# An antibody Fv against a Lachnoanaerobaculum HIT domain protein

A phenylalanine at the end of a helix marked this site on the target, a HIT domain-containing protein from Lachnoanaerobaculum. With nearby methionines it formed a greasy patch, bordered by an acidic helix and loops bearing lysine and glutamate. All structures and binding outcomes here were computed, and none came from experiment.

Target sequence: MKDNNCAYCVQGDLLDKFGYPVGQMESGYLYIFKEQTKMGRVILAYKDHVSEIVDISDEERNLFFADVNKIAKVVHKVFAPSKVNYGMYGDTGCHLHMHIVPKYEGGDEWGSTFTMNPDKKYLKDSDYEEMAKIFRRDLNIEK

Starting Fv: VH: EVQLVESGGGLVKPGGSLRLSCAASGYVIDFYETHWVRQAPGKGLEWIGYIVEALGELHYNEKFKTRFTISVDKAKNSAYLQMNSLRAEDTAVYYCTRDINGSHISAYWGQGTLVTVSS VL: DIQMTQSPSSLSASVGDRVTITCRASEDISNKLAWYQQKPGKVPKLLIYDASSLHTGVPSRFSGTGSGTDYTLTISSLQPEDVATYFCQQVYKLPLTFGQGTKLEIK

Predicted starting complex, target first:
Amino acid sequence: MKDNNCAYCVQGDLLDKFGYPVGQMESGYLYIFKEQTKMGRVILAYKDHVSEIVDISDEERNLFFADVNKIAKVVHKVFAPSKVNYGMYGDTGCHLHMHIVPKYEGGDEWGSTFTMNPDKKYLKDSDYEEMAKIFRRDLNIEK
Amino acid sequence: EVQLVESGGGLVKPGGSLRLSCAASGYVIDFYETHWVRQAPGKGLEWIGYIVEALGELHYNEKFKTRFTISVDKAKNSAYLQMNSLRAEDTAVYYCTRDINGSHISAYWGQGTLVTVSS
Amino acid sequence: DIQMTQSPSSLSASVGDRVTITCRASEDISNKLAWYQQKPGKVPKLLIYDASSLHTGVPSRFSGTGSGTDYTLTISSLQPEDVATYFCQQVYKLPLTFGQGTKLEIK
Repeated sequence: MKDNNCAYCVQGDLLDKFGYPVGQMESGYLYIFKEQTKMGRVILAYKDHVSEIVDISDEERNLFFADVNKIAKVVHKVFAPSKVNYGMYGDTGCHLHMHIVPKYEGGDEWGSTFTMNPDKKYLKDSDYEEMAKIFRRDLNIEK
Repeated sequence: EVQLVESGGGLVKPGGSLRLSCAASGYVIDFYETHWVRQAPGKGLEWIGYIVEALGELHYNEKFKTRFTISVDKAKNSAYLQMNSLRAEDTAVYYCTRDINGSHISAYWGQGTLVTVSS
Repeated sequence: DIQMTQSPSSLSASVGDRVTITCRASEDISNKLAWYQQKPGKVPKLLIYDASSLHTGVPSRFSGTGSGTDYTLTISSLQPEDVATYFCQQVYKLPLTFGQGTKLEIK
């Protein structure tokens, strides 16, 4: 199911406000979160327009979390965070997605919850593509 | 394993120039703060500046800003310190360091490279 | 610029002694303070970050305390391998600044 007002369904301008496309995984689509105060922050969006994990089968839920784990392993390998935080929030959004957020001892918001939409640090345009290439290589996925 | 290796130090006359290199391995240099810190023989530590190439962040201690330039070469996974108009008081061991992401805390240090400025 | 003043400049102590080194900032630095150890002939090594958090692999005899402008590094039971110069650094505001160092020796 798709929704013409959903950034993850339509992509384009709505998605470009906050996400940079990496590629397709088995359960959905991977994006770099454009705001990079926590370097390496990404989003996995589920392949279909569904609201929450209770709206998908046990098999699809298990595949979704398997992909989250694969992404988190790459985040650990590339960015060497102290911990990774995971957040599924969607009071107003109707499309299932997971924020995968590297956190660093001594770094931003260590010991508390991560800010959902900070507005402080953005990569140079070419560096989003460089980060995306790293994820594609290590996840063995294409654009 | 995170490693930083400085090179390019040596003897130079006052007024001369020298470029120091910092070769990083075990991580992508672009995404972290790379700091330059120096230590004159038998003295304390002095912060020079840092760069985060991926963010376009470049900050200097004002003391050095007119004579020293920090840069990154992505292809070589390396940072550089270009030092111009060198003076005797610039004689020091120069370290490059990497932070804990966004913290300004130097968690990884290279071995240092000695610069001697003498007639 | 934020000035960091360490005290004492040097000290001698015996193995097993409790050692304290202080660091004062010229203004509140909100616990954005790191402690480094530099053994003779070696490069500096991070001990403590955020004033009191022990970096991975650092022996538990090291601890940091303090807030505002006044900070302390403590070695609870001095060991022979702790002979070093210790530096504090504020990481609150640019330019980043170090204390002048404290040279610790064994009697």

Numbering is sequential along each chain. Antibody residues are marked heavy or light, and all others belong to the target. Each candidate was made from, and compared with, the best design so far, called the parent.

## The heavy loops at Phe79 and Tyr104

The first candidate paired heavy Y32F with heavy N101Y. Heavy Tyr32, in CDR-H1, had rested on Phe79 and hydrogen bonded to its backbone. Heavy Asn101, in CDR-H3, had bonded to the Met39 backbone and lain against Tyr104. The pair scored above the start and became the parent.

Both hydrogen bonds disappeared, but heavy Phe32 reached Tyr104 as well as Phe79, and heavy Tyr101 stayed against Tyr104. Heavy Val28 also gained a backbone hydrogen bond with Val78. Better seating of CDR-H1 may have helped, though this comparison could not separate the swaps.

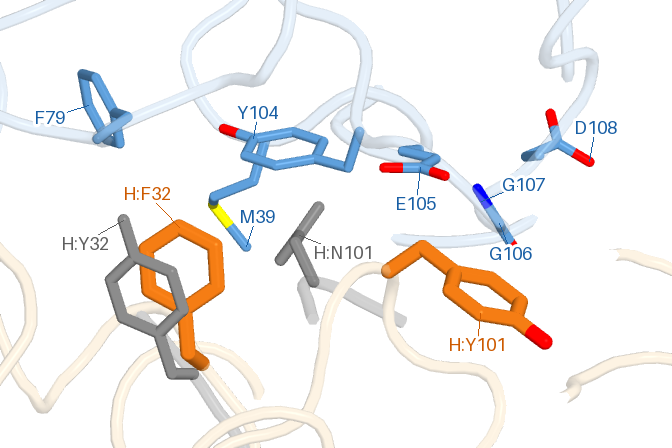
Heavy N101Y and Y32F are shown near Met39, Phe79 and Tyr104, with old side chains gray, new ones orange and target residues blue. In every panel, a dashed line is a polar contact in that particular model; the text goes by what most predictions agree on, which may be fewer bonds.

Next came heavy F32Y, E53L, A54L and Y101L. Heavy Phe32 had touched Phe79 and shared Tyr104 with heavy Tyr101. In CDR-H2, heavy Glu53 and Ala54 had held Lys124 through backbone hydrogen bonds, with the glutamate adding a salt bridge and the alanine touching Asp127. This candidate ranked far lower and was dropped. The antibody could not be placed reliably on the target, so no contacts were available to explain the fall.

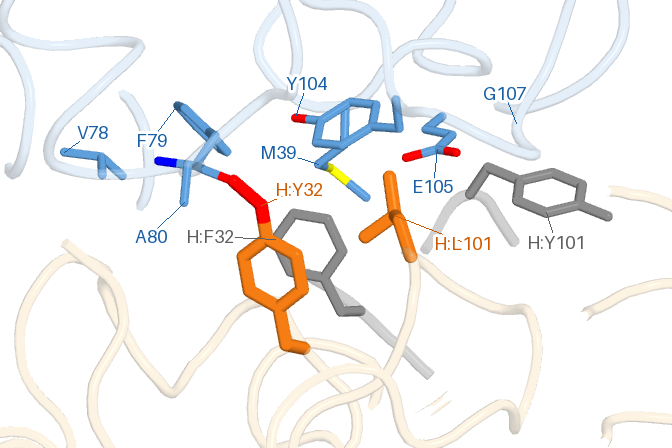
Heavy Y101L and F32Y are shown with Met39, Phe79 and Tyr104.

## The flanking loops at Glu105 and Lys121

Light Y49G removed a framework ring that had lain over Glu105 and Gly106. Computed binding was about level, and the parent stayed. The glycine made no lasting contact, and the bond from the light Thr56 backbone to Glu105 vanished along with some CDR-H1 contacts. The ring apparently contributed little, though the contacts did not explain why these losses were tolerated.

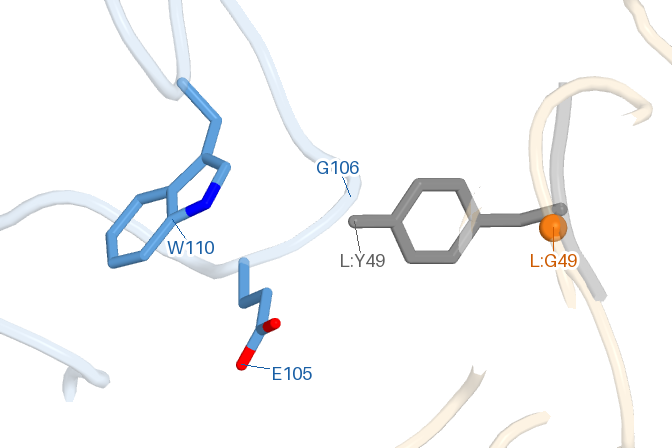
Light Y49G is shown with Glu105, Gly106 and Trp110.

Heavy L55M changed a CDR-H2 leucine that had sat against Met39, Lys121 and Leu123. Predicted affinity was higher, and the swap was carried forward. The methionine kept Lys121 and Leu123 but lost Met39, while heavy Glu53 no longer lay close to Asp127. Eased repulsion between those acids was a possible reason, since the packing alone offered none.

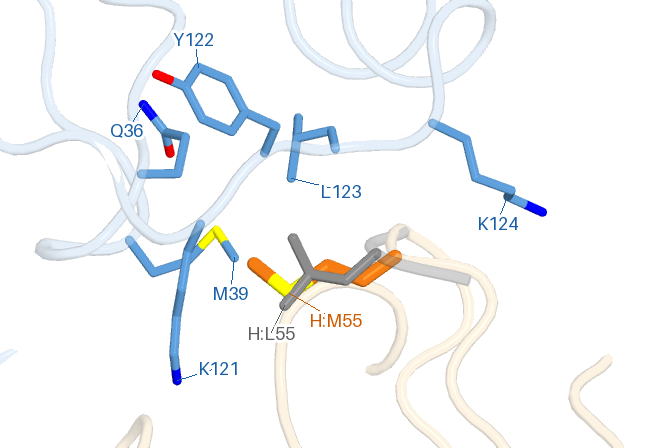
Heavy L55M is shown with Met39, Lys121, Tyr122 and Leu123.

## The rings around Met39

Another candidate combined heavy F32W, Y101S and G102E with light H55R. In this parent, heavy Phe32 touched Met39, Phe79 and Tyr104, while heavy Tyr101 bonded to the Gln36 backbone and covered Thr37, Met39 and Tyr104. Heavy Gly102 only grazed Lys121, as light His55 did Glu105. Computed binding went down sharply, and the set was discarded.

Heavy Trp32 kept the old partners, heavy Ser101 bonded to the Thr37 backbone, and heavy Glu102 formed a salt bridge with Lys121. However, the serine covered less surface, light Arg55 found no stable partner, and heavy Val28 lost Val78 and Ile134. The new polar contacts perhaps could not repay the lost packing.

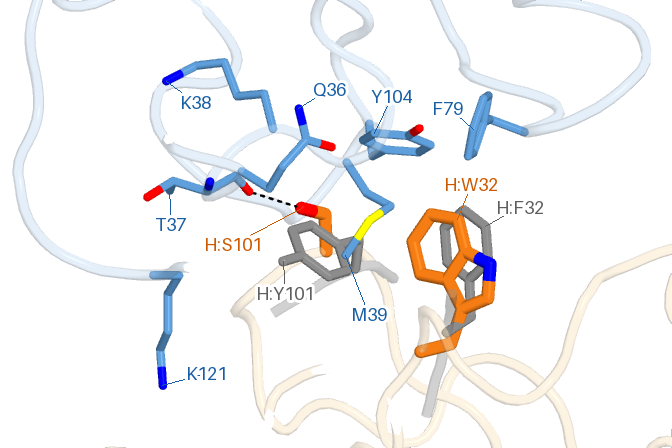
Heavy Y101S and F32W are shown with Thr37, Met39, Phe79 and Tyr104.

Heavy Y101F removed the hydroxyl from the tyrosine that bonded to Gln36, and light Y49H replaced a ring that touched Gly106 and hydrogen bonded to Glu105. Together they scored below the parent and were not kept. Light His49 preserved its predecessor's contacts, whereas heavy Phe101 added Lys121 but lost the Gln36 bond. The missing hydroxyl was a plausible, though unisolated, cause.

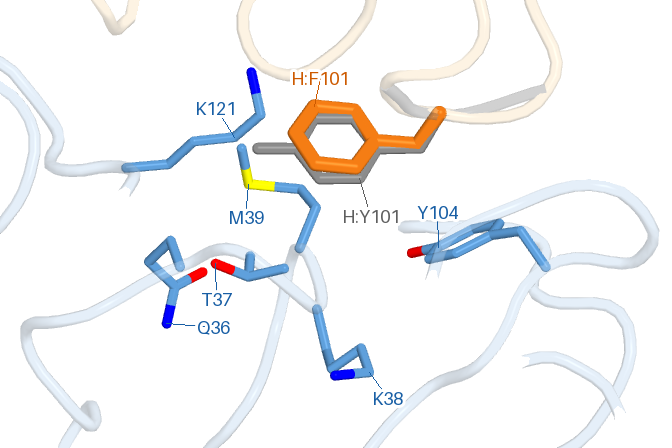
Heavy Y101F is shown with Gln36, Thr37, Met39 and Tyr104.

Heavy F32Y, on its own, returned a hydroxyl to the ring lying among Met39, Phe79 and Tyr104. The candidate ranked far lower, so phenylalanine remained. The tyrosine hydrogen bonded to Tyr104 and the Phe79 backbone but left Met39. Meanwhile heavy Arg98 lost its own bond to that backbone, and heavy Val28 came away from Val78. A hydroxyl needs a polar partner, and satisfying this one probably disrupted its neighbours.

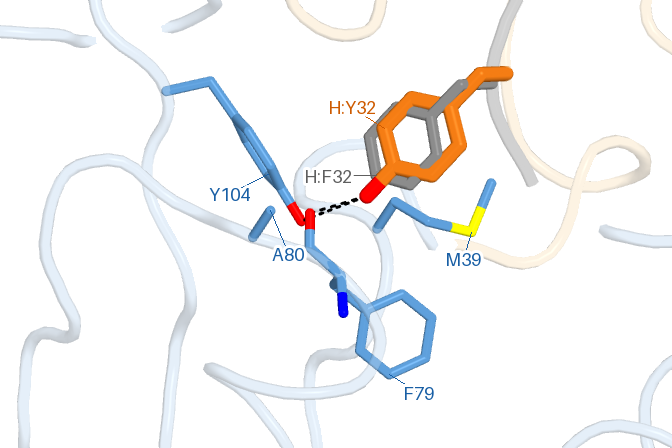
Heavy F32Y is shown with Met39, Phe79, Ala80 and Tyr104.

## The acidic helix and the surrounding loops

Heavy D30Q, M55F and S103T arrived with light H55K. Heavy Asp30 had faced the like charge of Asp127, and heavy Met55 had touched Lys121 and Leu123. Heavy Ser103 and light His55 had merely brushed Gly106 and Glu105, respectively. Computed binding went up, making this the new parent.

Heavy Gln30 hydrogen bonded to Asp127 and Glu130, heavy Phe55 spread across Met39, Lys121, Tyr122 and Leu123, and light Lys55 formed a salt bridge with Glu105. Heavy Thr103 remained peripheral. Better charge matching and broader packing could both have contributed, despite a lost salt bridge between heavy Lys74 and Asp127.

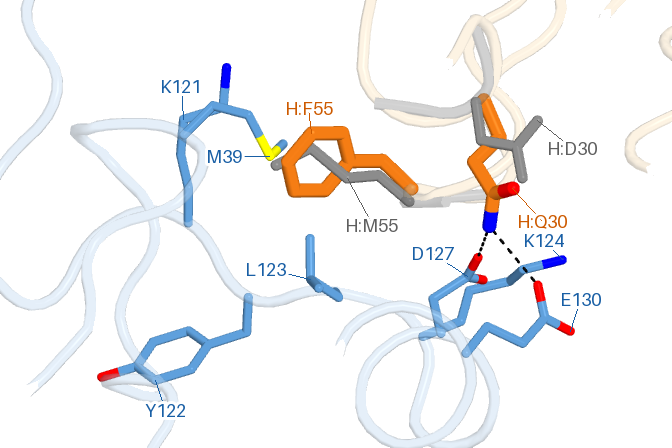
Heavy M55F and D30Q are shown with Met39, Lys121, Leu123, Asp127 and Glu130.

Heavy I100L moved the branch point of a CDR-H3 side chain resting on Glu105 and Gly106. Predicted affinity was lower, and isoleucine stayed. The leucine only skimmed those residues, and heavy Phe31 lost Ile134, although some contacts formed elsewhere. Isoleucine's shape seemed to fit this loop better.

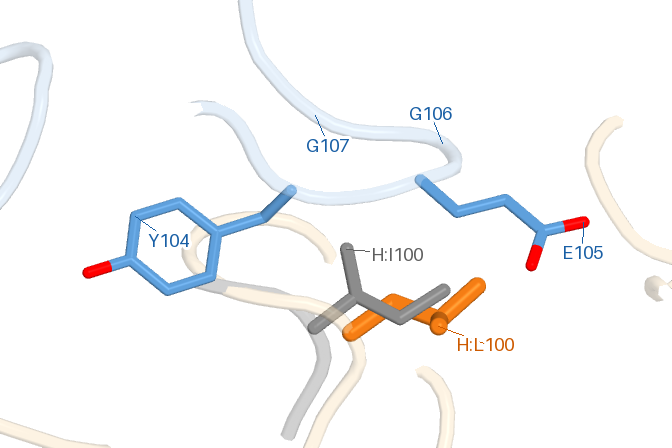
Heavy I100L is shown beside the loop from Tyr104 to Gly107.

The following candidate carried heavy F32M, F55L, I100V and Y101N. The three outgoing rings had all touched Met39, with heavy Phe32 also on Phe79 and Tyr104, heavy Phe55 along Lys121 to Leu123, and heavy Tyr101 bonded to Gln36. Heavy Ile100 had met Glu105 and Gly106. The ranking was essentially unchanged, and the parent was retained.

Heavy Met32 kept its predecessor's partners, heavy Leu55 kept all but Tyr122, and heavy Val100 lay on Tyr104 and Gly106. Heavy Asn101 bonded to the Thr37 and Met39 backbones. Nonaromatic side chains could apparently do similar work in this combination.

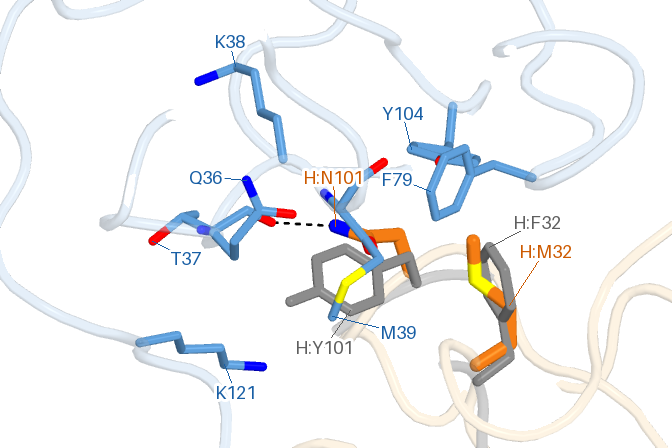
Heavy Y101N and F32M are shown with Thr37, Met39, Phe79 and Tyr104.

## From Lys121 to Ile134

Heavy A54I and F55R were joined by light Y49N and D50E. Heavy Ala54 had paired with the Lys124 backbone and touched Asp127, while heavy Phe55 had covered Met39 and Lys121 to Leu123. Light Tyr49 had lain on Glu105 and Gly106, with light Asp50 just reaching the latter. The candidate scored below the parent and was set aside.

Heavy Ile54 lost the backbone bond, heavy Arg55 made only glancing contacts, and heavy Glu53 lost its salt bridge. Light Asn49 bonded to the Gly106 backbone, while light Glu50 engaged nothing consistently. Added bulk and charge may have unseated CDR-H2.

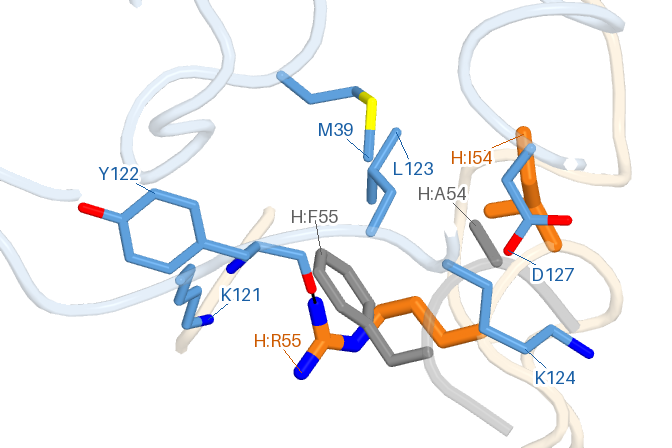
Heavy F55R and A54I are shown with Met39, Lys121, Lys124 and Asp127.

Heavy F31Y, F32M, F55Y and I100V were then tried together. Heavy Phe31 had nestled among Met39, Phe79, Met131 and Ile134. Heavy Phe32 and Phe55 had also met Met39, and heavy Ile100 had touched Glu105 and Gly106. Computed binding went down, leaving the parent in place.

Heavy Tyr31 and Tyr55 kept their packing and bonded to the backbones of Met131 and Gln36, respectively, but heavy Gln30 lost its bonds to the acidic helix. Heavy Met32 and Val100 sat as they had in the earlier, level candidate. Suspicion therefore fell on the new hydroxyls, which may have been costly to bury.

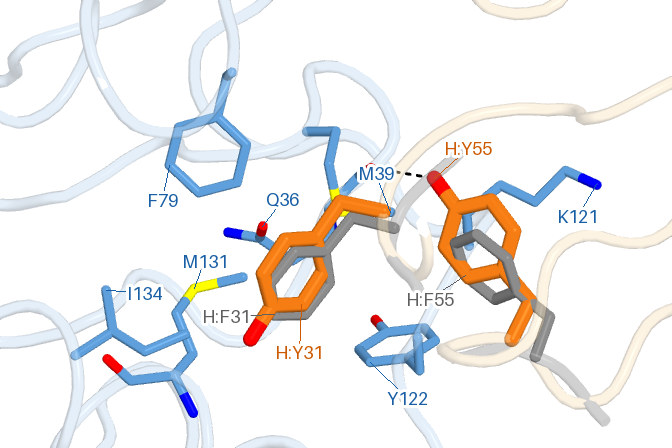
Heavy F31Y and F55Y are shown with Gln36, Met39, Phe79 and Met131.

## The edges at Lys77 and Gly106

One candidate grouped heavy G26I, E53N and I100V with light L54M. Heavy Gly26 had grazed Lys77 and Ala80, and light Leu54 had grazed Glu105. Heavy Glu53 had formed a salt bridge with Lys124 while lying near Asp127 and Glu130, and heavy Ile100 had rested on Glu105 and Gly106. The group ranked lower and was not adopted.

Heavy Asn53 escaped the repulsion and kept the backbone bond to Lys124, but gave up the salt bridge. Heavy Val100 again met Tyr104 and Gly106, while heavy Ile26 and light Met54 stayed marginal. The salt bridge may have been worth more than the repulsion cost.

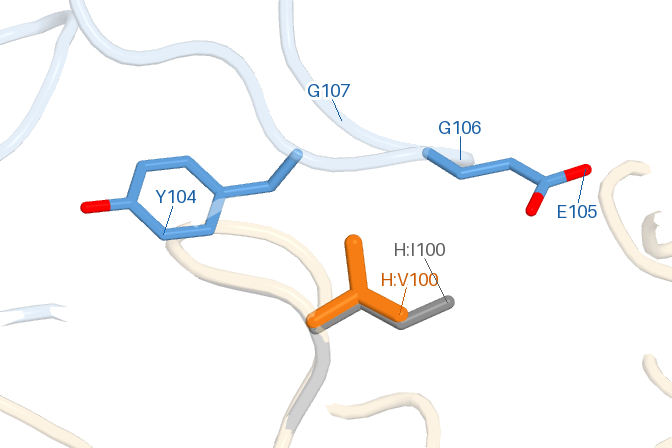
Heavy I100V is shown with Tyr104, Glu105, Gly106 and Gly107.

Heavy G26D put an acid where glycine had faintly touched Lys77 and Ala80. Predicted affinity was much the same, and glycine was kept. The aspartate also made only faint contacts and formed no salt bridge with Lys77, suggesting that it lay too far out to matter.

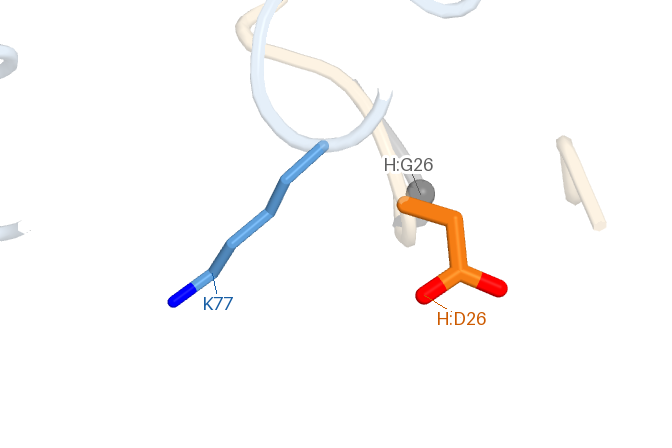
Heavy G26D is shown with Lys77.

Heavy Y27W and I100T altered a ring skirting Lys77 to Ala80 and the isoleucine on Glu105 and Gly106. The pair scored below the parent and was dropped. Heavy Trp27 remained on the fringe, heavy Thr100 only brushed its loop, and heavy Tyr101 lost Lys38. Threonine branches like isoleucine but is smaller and polar, so poorer packing was a reasonable guess, although the tryptophan could have shared the blame.

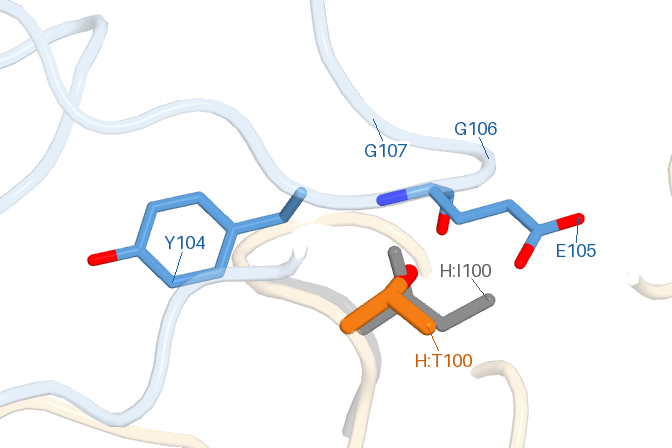
Heavy I100T is shown beside the loop from Tyr104 to Gly107.

## The whole interface

The best design carried heavy D30Q, Y32F, L55F, N101Y and S103T, plus light H55K. It ranked far higher than the start, and its interface was predicted with confidence.

Final Fv: VH: EVQLVESGGGLVKPGGSLRLSCAASGYVIQFFETHWVRQAPGKGLEWIGYIVEAFGELHYNEKFKTRFTISVDKAKNSAYLQMNSLRAEDTAVYYCTRDIYGTHISAYWGQGTLVTVSS VL: DIQMTQSPSSLSASVGDRVTITCRASEDISNKLAWYQQKPGKVPKLLIYDASSLKTGVPSRFSGTGSGTDYTLTISSLQPEDVATYFCQQVYKLPLTFGQGTKLEIK

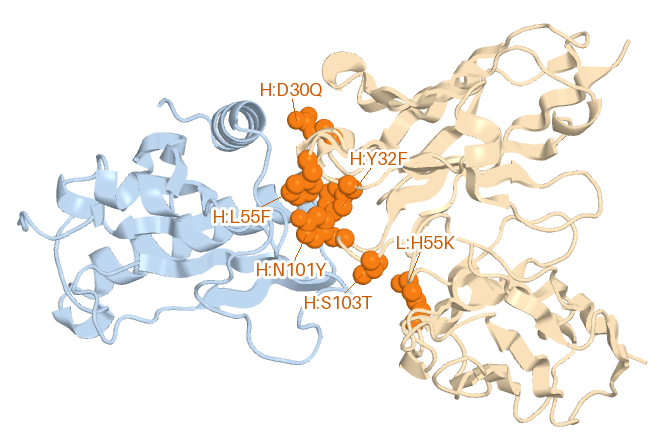
The final complex is shown with the target pale blue, the antibody pale orange and side chains that differ from the start as orange spheres.

The predictions favored a hydrophobic center around Met39 and Phe79, built from phenylalanines at heavy 31, 32 and 55. Heavy 101 suited a residue that could both pack and hydrogen bond to the target backbone, as tyrosine did. Heavy 100 suited a nonpolar side chain branched near the backbone, such as isoleucine. Heavy Met32, Leu55, Val100 and Asn101 were a comparable alternative as a set.

Around that center, the favored designs preserved the backbone bonds from heavy Val28 to Val78 and from a small heavy Ala54 to Lys124. On the weaker evidence of grouped swaps, the predictions also preferred a neutral amide at heavy 30 facing the acidic helix, an acid at heavy 53 facing Lys124, and lysine at light 55 facing Glu105.

The clearest things to avoid were tyrosine at heavy 32 and leucine at heavy 100, each of which lowered predicted affinity alone. Hydroxyls at heavy 31 and 55, tryptophan at heavy 32, bulk at heavy 54 and arginine at heavy 55 appeared only in lower-ranking combinations. An added hydrogen bond generally did not help computed binding when neighbouring contacts were lost with it.